Mutating a minibinder against a Sphingomonas DUF11 domain-containing protein

The starting design is a 63-residue helical minibinder that lays its second and third helices across the strands and loops of a DUF11 domain-containing protein from Sphingomonas. All structures and binding effects here are computed, not measured.

Target, possibly one domain of the protein: MITRPMTAAVLVATAAAASAAAGPLQVSSSILVEARSAAADGTTRVTLVKPTKVTPGDKVIFVLAYRNSGAQPLANVVLDNPLPRQIAYRSANPGSPAPDVSVDGKTYGSLATLRVRSPDGSTRAASPNDVTSVRWRLASPLAAGSQGQFAFQAVLK

Starting binder: MSLKELEEKLLKKKGEYDFDDFAILIMLEQLKIYEKMIKESDPEDRKNAYTQYKSFMKELFEE

A model of the two together, with the target as the first chain:
Amino acid sequence: MITRPMTAAVLVATAAAASAAAGPLQVSSSILVEARSAAADGTTRVTLVKPTKVTPGDKVIFVLAYRNSGAQPLANVVLDNPLPRQIAYRSANPGSPAPDVSVDGKTYGSLATLRVRSPDGSTRAASPNDVTSVRWRLASPLAAGSQGQFAFQAVLK
Amino acid sequence: MSLKELEEKLLKKKGEYDFDDFAILIMLEQLKIYEKMIKESDPEDRKNAYTQYKSFMKELFEE
Repeated sequence: MITRPMTAAVLVATAAAASAAAGPLQVSSSILVEARSAAADGTTRVTLVKPTKVTPGDKVIFVLAYRNSGAQPLANVVLDNPLPRQIAYRSANPGSPAPDVSVDGKTYGSLATLRVRSPDGSTRAASPNDVTSVRWRLASPLAAGSQGQFAFQAVLK
Repeated sequence: MSLKELEEKLLKKKGEYDFDDFAILIMLEQLKIYEKMIKESDPEDRKNAYTQYKSFMKELFEE
């Protein structure tokens, strides 16, 4: 379907959709950091807050929030999160299901099951530094109107 | 507005460049990767990439 003629540049952005409407699955992402403070009992309290500033080497938490805004359950929901070159994967975030990960953009699995081929033809176990993309697959259909989130830890390069 | 135009606008922004602008630039980089996946991936992966692409585009350009 051809988009309507433009008023201003706004229509350029809407034309990216060609004919497809946004589906009922809505996904958003946030980048958070840990804030540490001393608790009265002498322990360290850790909270997640929106950063004001980050520098290379800082740990960040990616949070992907998802919601089914439709009237029907959604089966086989898969959330793919390719890692931009500024982001190095580290681990699943505590409290989130661990993602499947990929080192080649093709095969996904638990990090422990992945191998990386070295130039000499040998293989080695993959490490977090080898990860180029993460993926979550919901284990059961996502009910209408329901939502959730996944998270992983990364560092800024 | 195209993704390239948004990126150029953010890179020209002066003064109060903050983490929110950085987070948008990261999302723009992810959107470029989704565009490649939509073009080059197997049908199921392409569908998933398109869904996430549409959601992030809506977040960037709709209030």

On helix 2, binder F19, F22 and I26 cover a largely hydrophobic patch including target I31, V54, F62 and L156, while binder Q30 and Y34 hydrogen-bond to the target's D80 to P82 stretch. Helix 3 places D45 against target R135, and S55 and F56 against target V27. Each trial is compared with the reference, the best design so far.

Trial 1. Y17->F is expected to enhance affinity and is kept. Neither side chain makes steady contact with the target from this binder loop, so the contacts don't explain the gain.

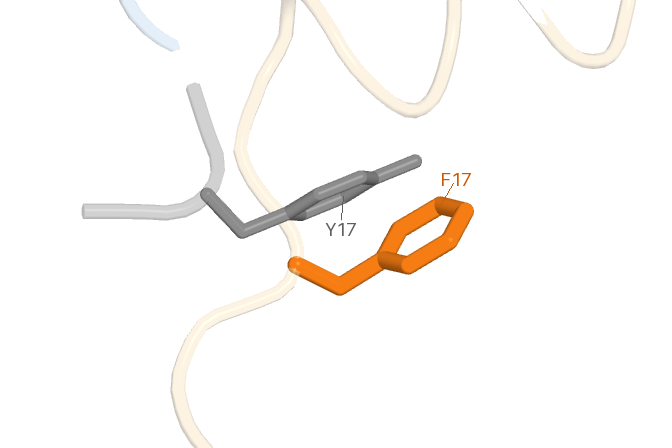
Y17->F, old side chain gray and new orange, with no target residue (blue in other close-ups) near enough to draw. In every panel, a dashed line is a polar contact in that particular model; the discussion ignores those that don't recur across predictions.

Trial 2. Y34->A is expected to reduce affinity sharply and is dropped. This helix 2 tyrosine rests on target P82 and hydrogen-bonds to the D80 backbone. With alanine the binder cannot be placed reliably, perhaps because a methyl group covers too little of the proline.

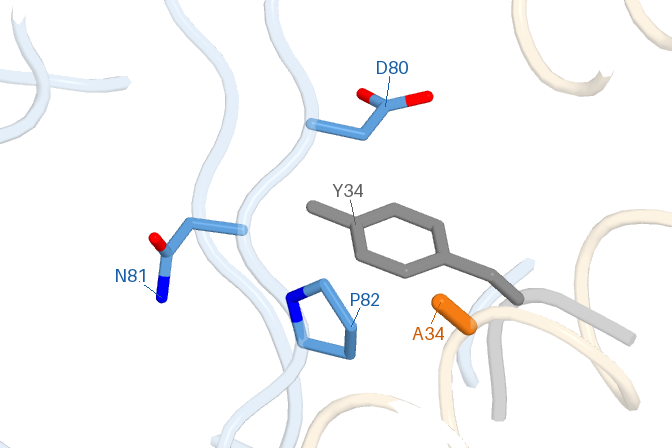
Y34->A overlaid on the reference pose, with target D80, N81 and P82.

Trial 3. Q52->E is expected to reduce affinity greatly, so the reference stands. From helix 3, glutamine contacts target V27, L79 and D80 and hydrogen-bonds to the D80 backbone. Glutamate leaves the pose uncertain, plausibly because it brings negative charge beside that aspartate.

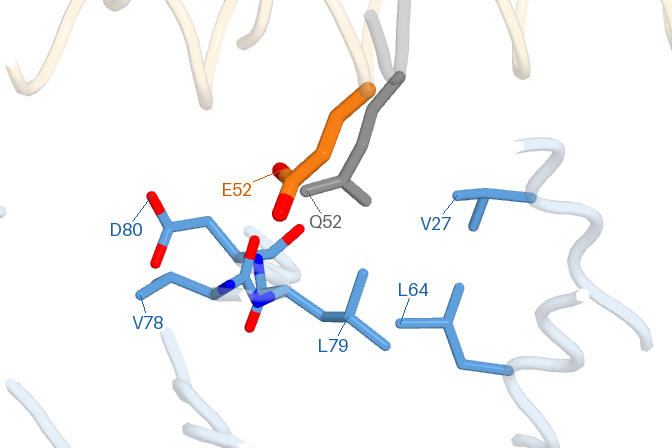
Q52->E overlaid on the reference pose, near target V27, L79 and D80.

Trial 4. Together, I26->M and N48->I are expected to reduce affinity, and neither is kept. Binder I26 nestles among target I31, F62, P84, Q86 and I87, whereas binder N48 only grazes target V78. Disturbing the better-packed site seems the likelier cause, but the mutations are not separated and the new pose is unreliable.

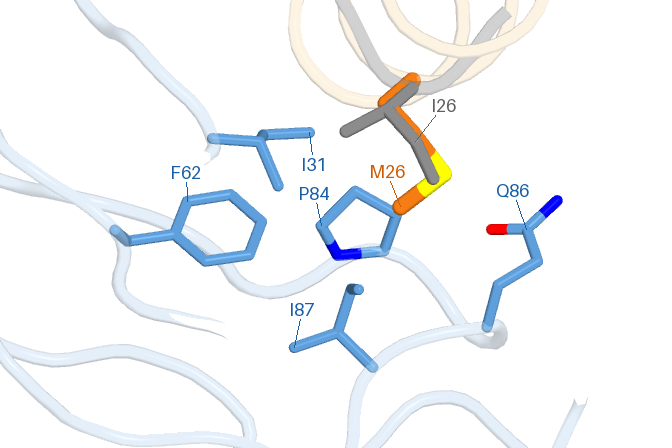
I26->M overlaid on the reference pose, among target I31, F62, P84 and I87.

Trial 5. F22->W, I33->T, D45->T and F56->M leave predicted affinity about the same and are not adopted. The larger W22 adds target I31 and I87 to its contacts, and T33 still meets target P82. However, T45 trades the salt bridge with target R135 for a hydrogen bond, and M56 gives up target V27, S28 and L64, merely brushing S29. Gains and losses may cancel.

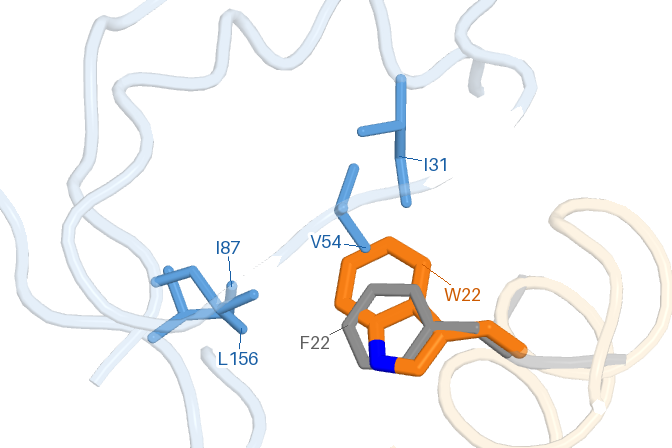
F22->W with target I31, V54, I87 and L156.

Trial 6. On its own, F56->L is expected to reduce affinity, so phenylalanine stays. Its ring lies against target V27, S28 and L64, and leucine yields no dependable pose. A broad, flat side chain may suit this strand surface better.

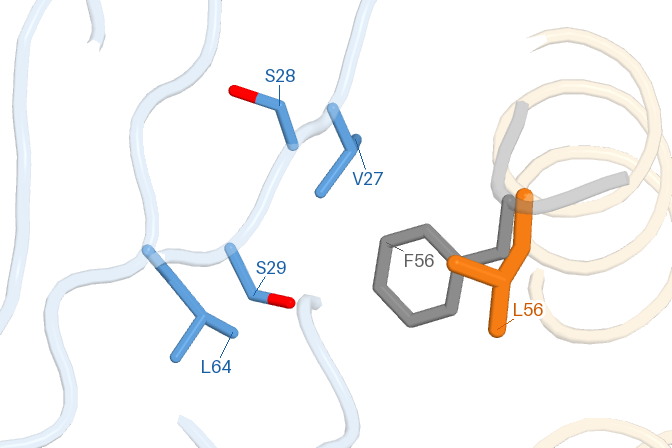
F56->L with target V27, S28, S29 and L64.

Trial 7. Little change in affinity is expected from I26->V with I33->G, and the reference holds. V26 retains target I31, F62 and P84 but loses Q86 and I87, while G33 hardly reaches target P82. The binder shifts, and new contacts, such as its M37 with target P82, may compensate.

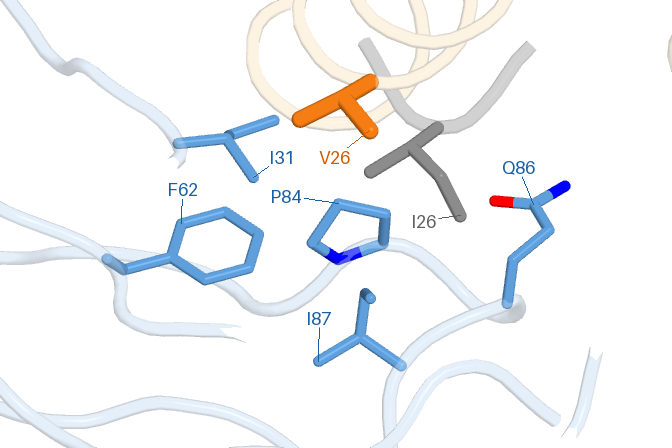
I26->V with target I31, F62, P84, Q86 and I87.

Trial 8. E59->Q is expected to enhance affinity and joins the reference. Glutamate on helix 3 only skims target S28 and S29, whereas glutamine settles against S28 and hydrogen-bonds to the S29 backbone. An amide can donate a hydrogen bond where a carboxylate cannot, which probably suits this strand.

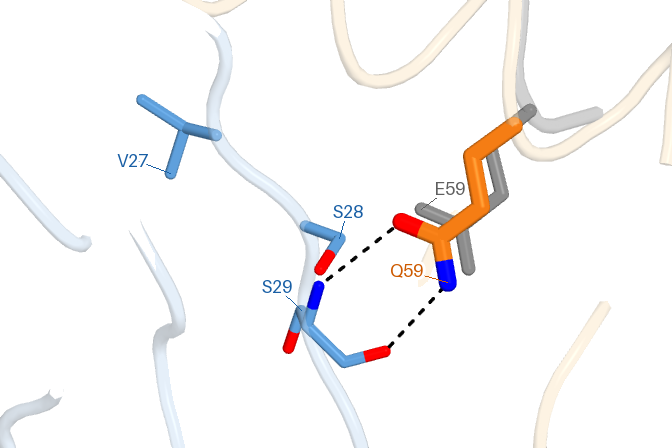
E59->Q with target V27, S28 and S29.

Trial 9. As a set, E7->R, L25->F, Y34->L and S55->N are expected to enhance affinity, and all are carried forward. N55 keeps serine's hydrogen bond to the target V27 backbone and adds another to that of target L25. Binder F25 gains contact with target Q86, while R7 has no steady partner. L34 still covers target P82, suggesting that tyrosine's hydrogen bond is dispensable. Binder F17 also now pairs backbone to backbone with target V54. No single mutation can take the credit.

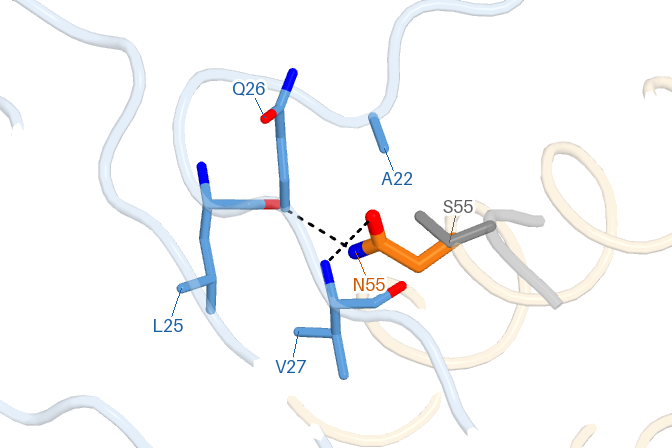
S55->N with target L25, Q26 and V27, the old binder overlaid on the new pose.

Trial 10. G15->I plus N55->L is expected to reduce affinity and is set aside. Binder loop position 15 stays at the fringe of target V54, T55 and P56 either way. L55 contacts target L25 and V27 but loses asparagine's hydrogen bonds to their backbone, the likelier source of the penalty.

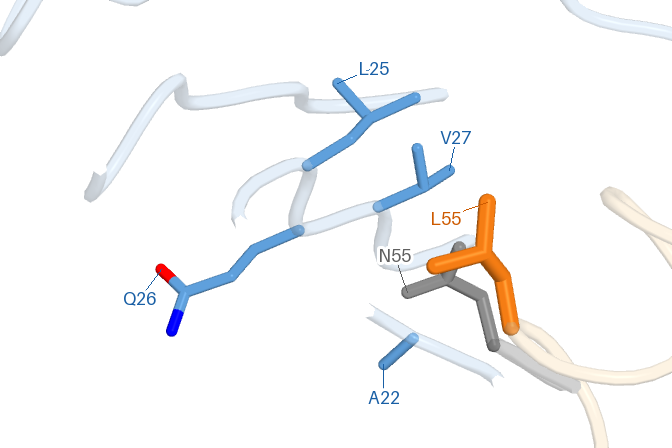
N55->L with target L25, Q26 and V27.

Trial 11. Q30->W is expected to reduce affinity markedly and is discarded. Tryptophan reaches target S29 and F62 and still bonds to the P82 backbone, but glutamine's hydrogen bond to target N81 disappears. Binder I26 also loses target F62, so crowding may compound the missing polar contact.

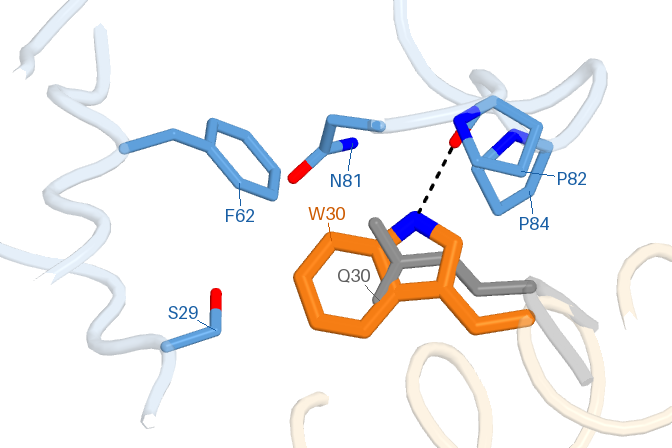
Q30->W with target S29, F62, N81, P82 and P84.

Trial 12. G15->I, F25->H, I33->M and F56->N are together expected to reduce affinity steeply, and none is retained. In the reference, binder F25, I33 and F56 lean on target Q86, P82 and S29 respectively. Making both phenylalanines polar may cost packing, but the variant's pose is too uncertain to tell.

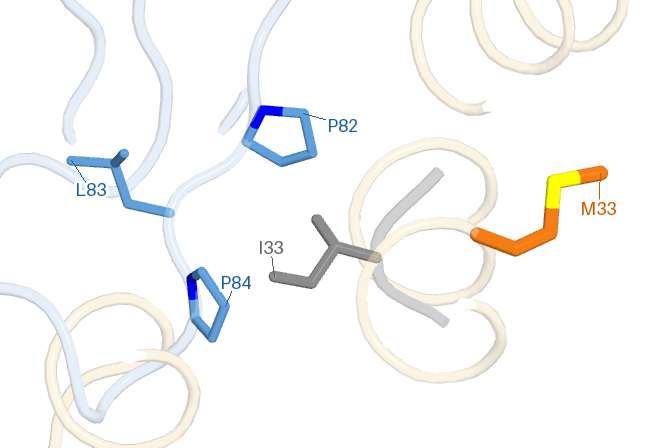
I33->M overlaid on the reference pose, with target P82, L83 and P84.

Trial 13. With E16->Q, expected affinity is essentially unchanged, so glutamate stays. The salt bridge to target K53 goes, the binder moves, and its F17 loses target V54 and P56. These loop contacts apparently contribute little overall.

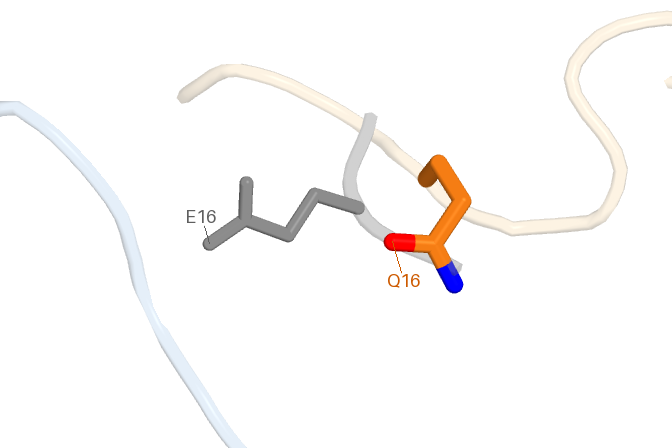
E16->Q, the old binder overlaid on the new pose, with no target residue near enough to draw.

Trial 14. Combining L11->I, A23->G, F25->Y and I26->W is expected to reduce affinity severely, and the set is dropped. No trustworthy pose emerges. Tryptophan may overfill the site formed by target I31, F62, P84 and I87, and glycine may weaken helix 2, but neither effect is isolated.

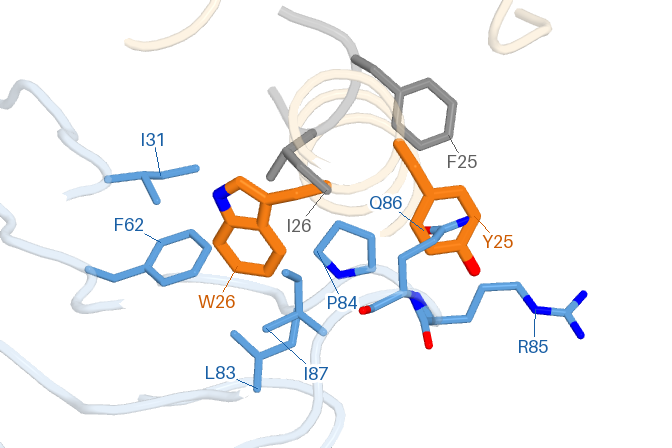
I26->W and F25->Y overlaid on the reference pose, near target I31, F62, P84, Q86 and I87.

Trial 15. L11->D with Q52->V is expected to enhance affinity, and both enter the reference. On helix 1, a leucine that only grazes target Q86 becomes an aspartate salt-bridged to target R85, and binder L10 gains target L156. V52 loses the hydrogen bond to the target D80 backbone and makes only light contact. The salt bridge is a plausible contributor, though the mutations come as a pair.

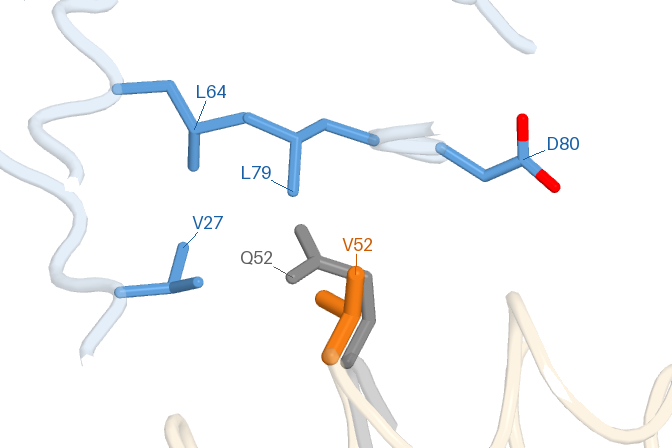
Q52->V with target V27, L64, L79 and D80.

Trial 16. D11->F and A23->I are jointly expected to reduce affinity greatly, so neither stays. I23 sits more fully against target I31, but F11 forfeits the salt bridge to target R85 and scarcely meets Q86. Binder L10 and K13 also lose target L156 and K157, suggesting that helix 1 loosens its hold.

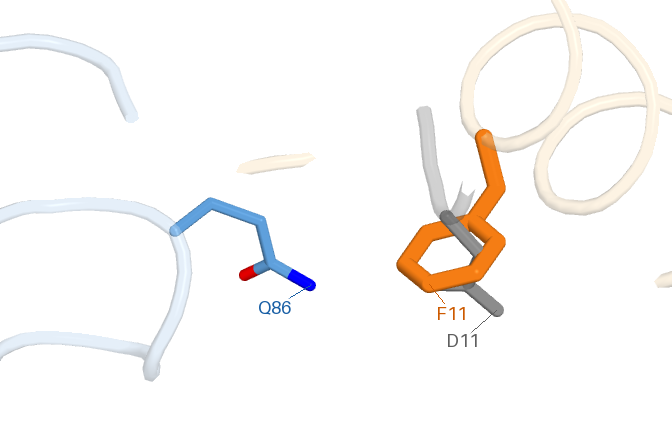
D11->F with target Q86, the old binder overlaid on the new pose.

Trial 17. Q30->M alongside D45->E is expected to reduce affinity, leaving the reference in place. M30 still touches target P82 and P84 but lacks glutamine's hydrogen bonds. E45 keeps the salt bridge to target R135 while bringing its charge close to target D80. Either change could be responsible.

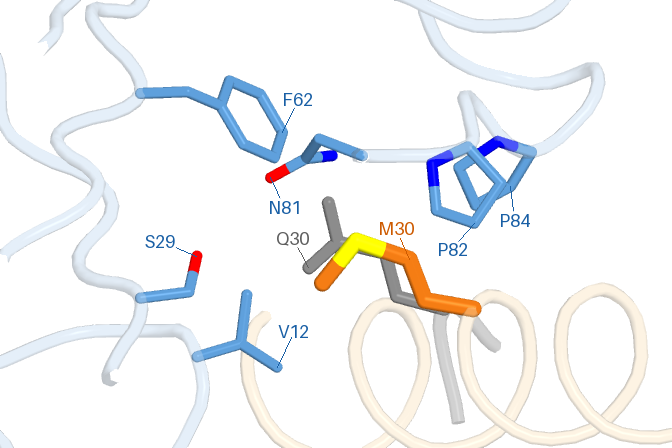
Q30->M with target F62, N81, P82 and P84.

Trial 18. F19->L, F22->I, Q30->R and N55->E are expected to reduce affinity sharply as a group and are not kept. They remove the rings covering target I31 and V54 and replace hydrogen-bonding amides with charges. The binder has no reliable placement, so the causes cannot be separated.

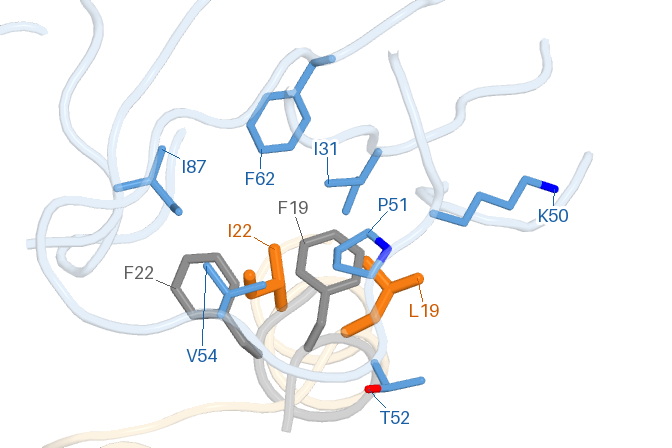
F19->L and F22->I with target I31, P51, T52 and V54.

The best design is the one from trial 15, carrying E7->R, L11->D, Y17->F, L25->F, Y34->L, Q52->V, S55->N and E59->Q. Its interface is confidently modelled, and the mutations together are expected to enhance affinity greatly over the start.

Final binder: MSLKELREKLDKKKGEFDFDDFAIFIMLEQLKILEKMIKESDPEDRKNAYTVYKNFMKQLFEE

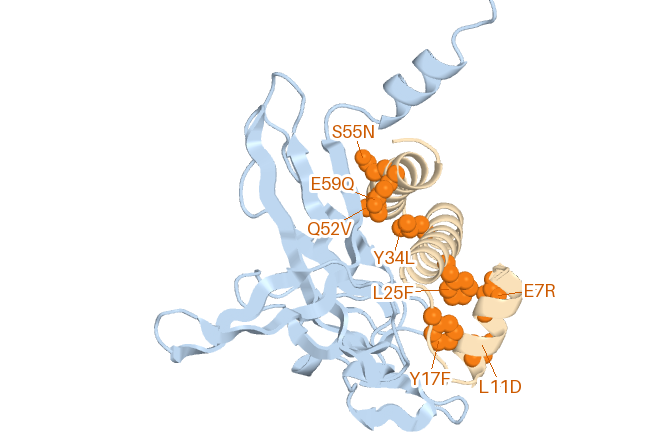
The final complex, target pale blue and binder pale orange, with side chains that differ from the start as orange spheres.

The predictions favor a hydrophobic face on binder helix 2: aromatic rings at 19 and 22 over target I31 and V54, a compact branched residue at 26, and more bulk than alanine at 34 against target P82. On helix 3, they prefer phenylalanine to leucine at 56. They also favor neutral amides that bond to the target backbone, namely binder Q30, N55 and Q59, with the clearest evidence at 30 and 59. Aspartates at binder 11 and 45 complement target R85 and R135, though neither is tested alone. The things to avoid are negative charge at binder 52 beside target D80, tryptophan at 30 and probably 26, and trading the amides at 30 or 55 for hydrophobic contact alone.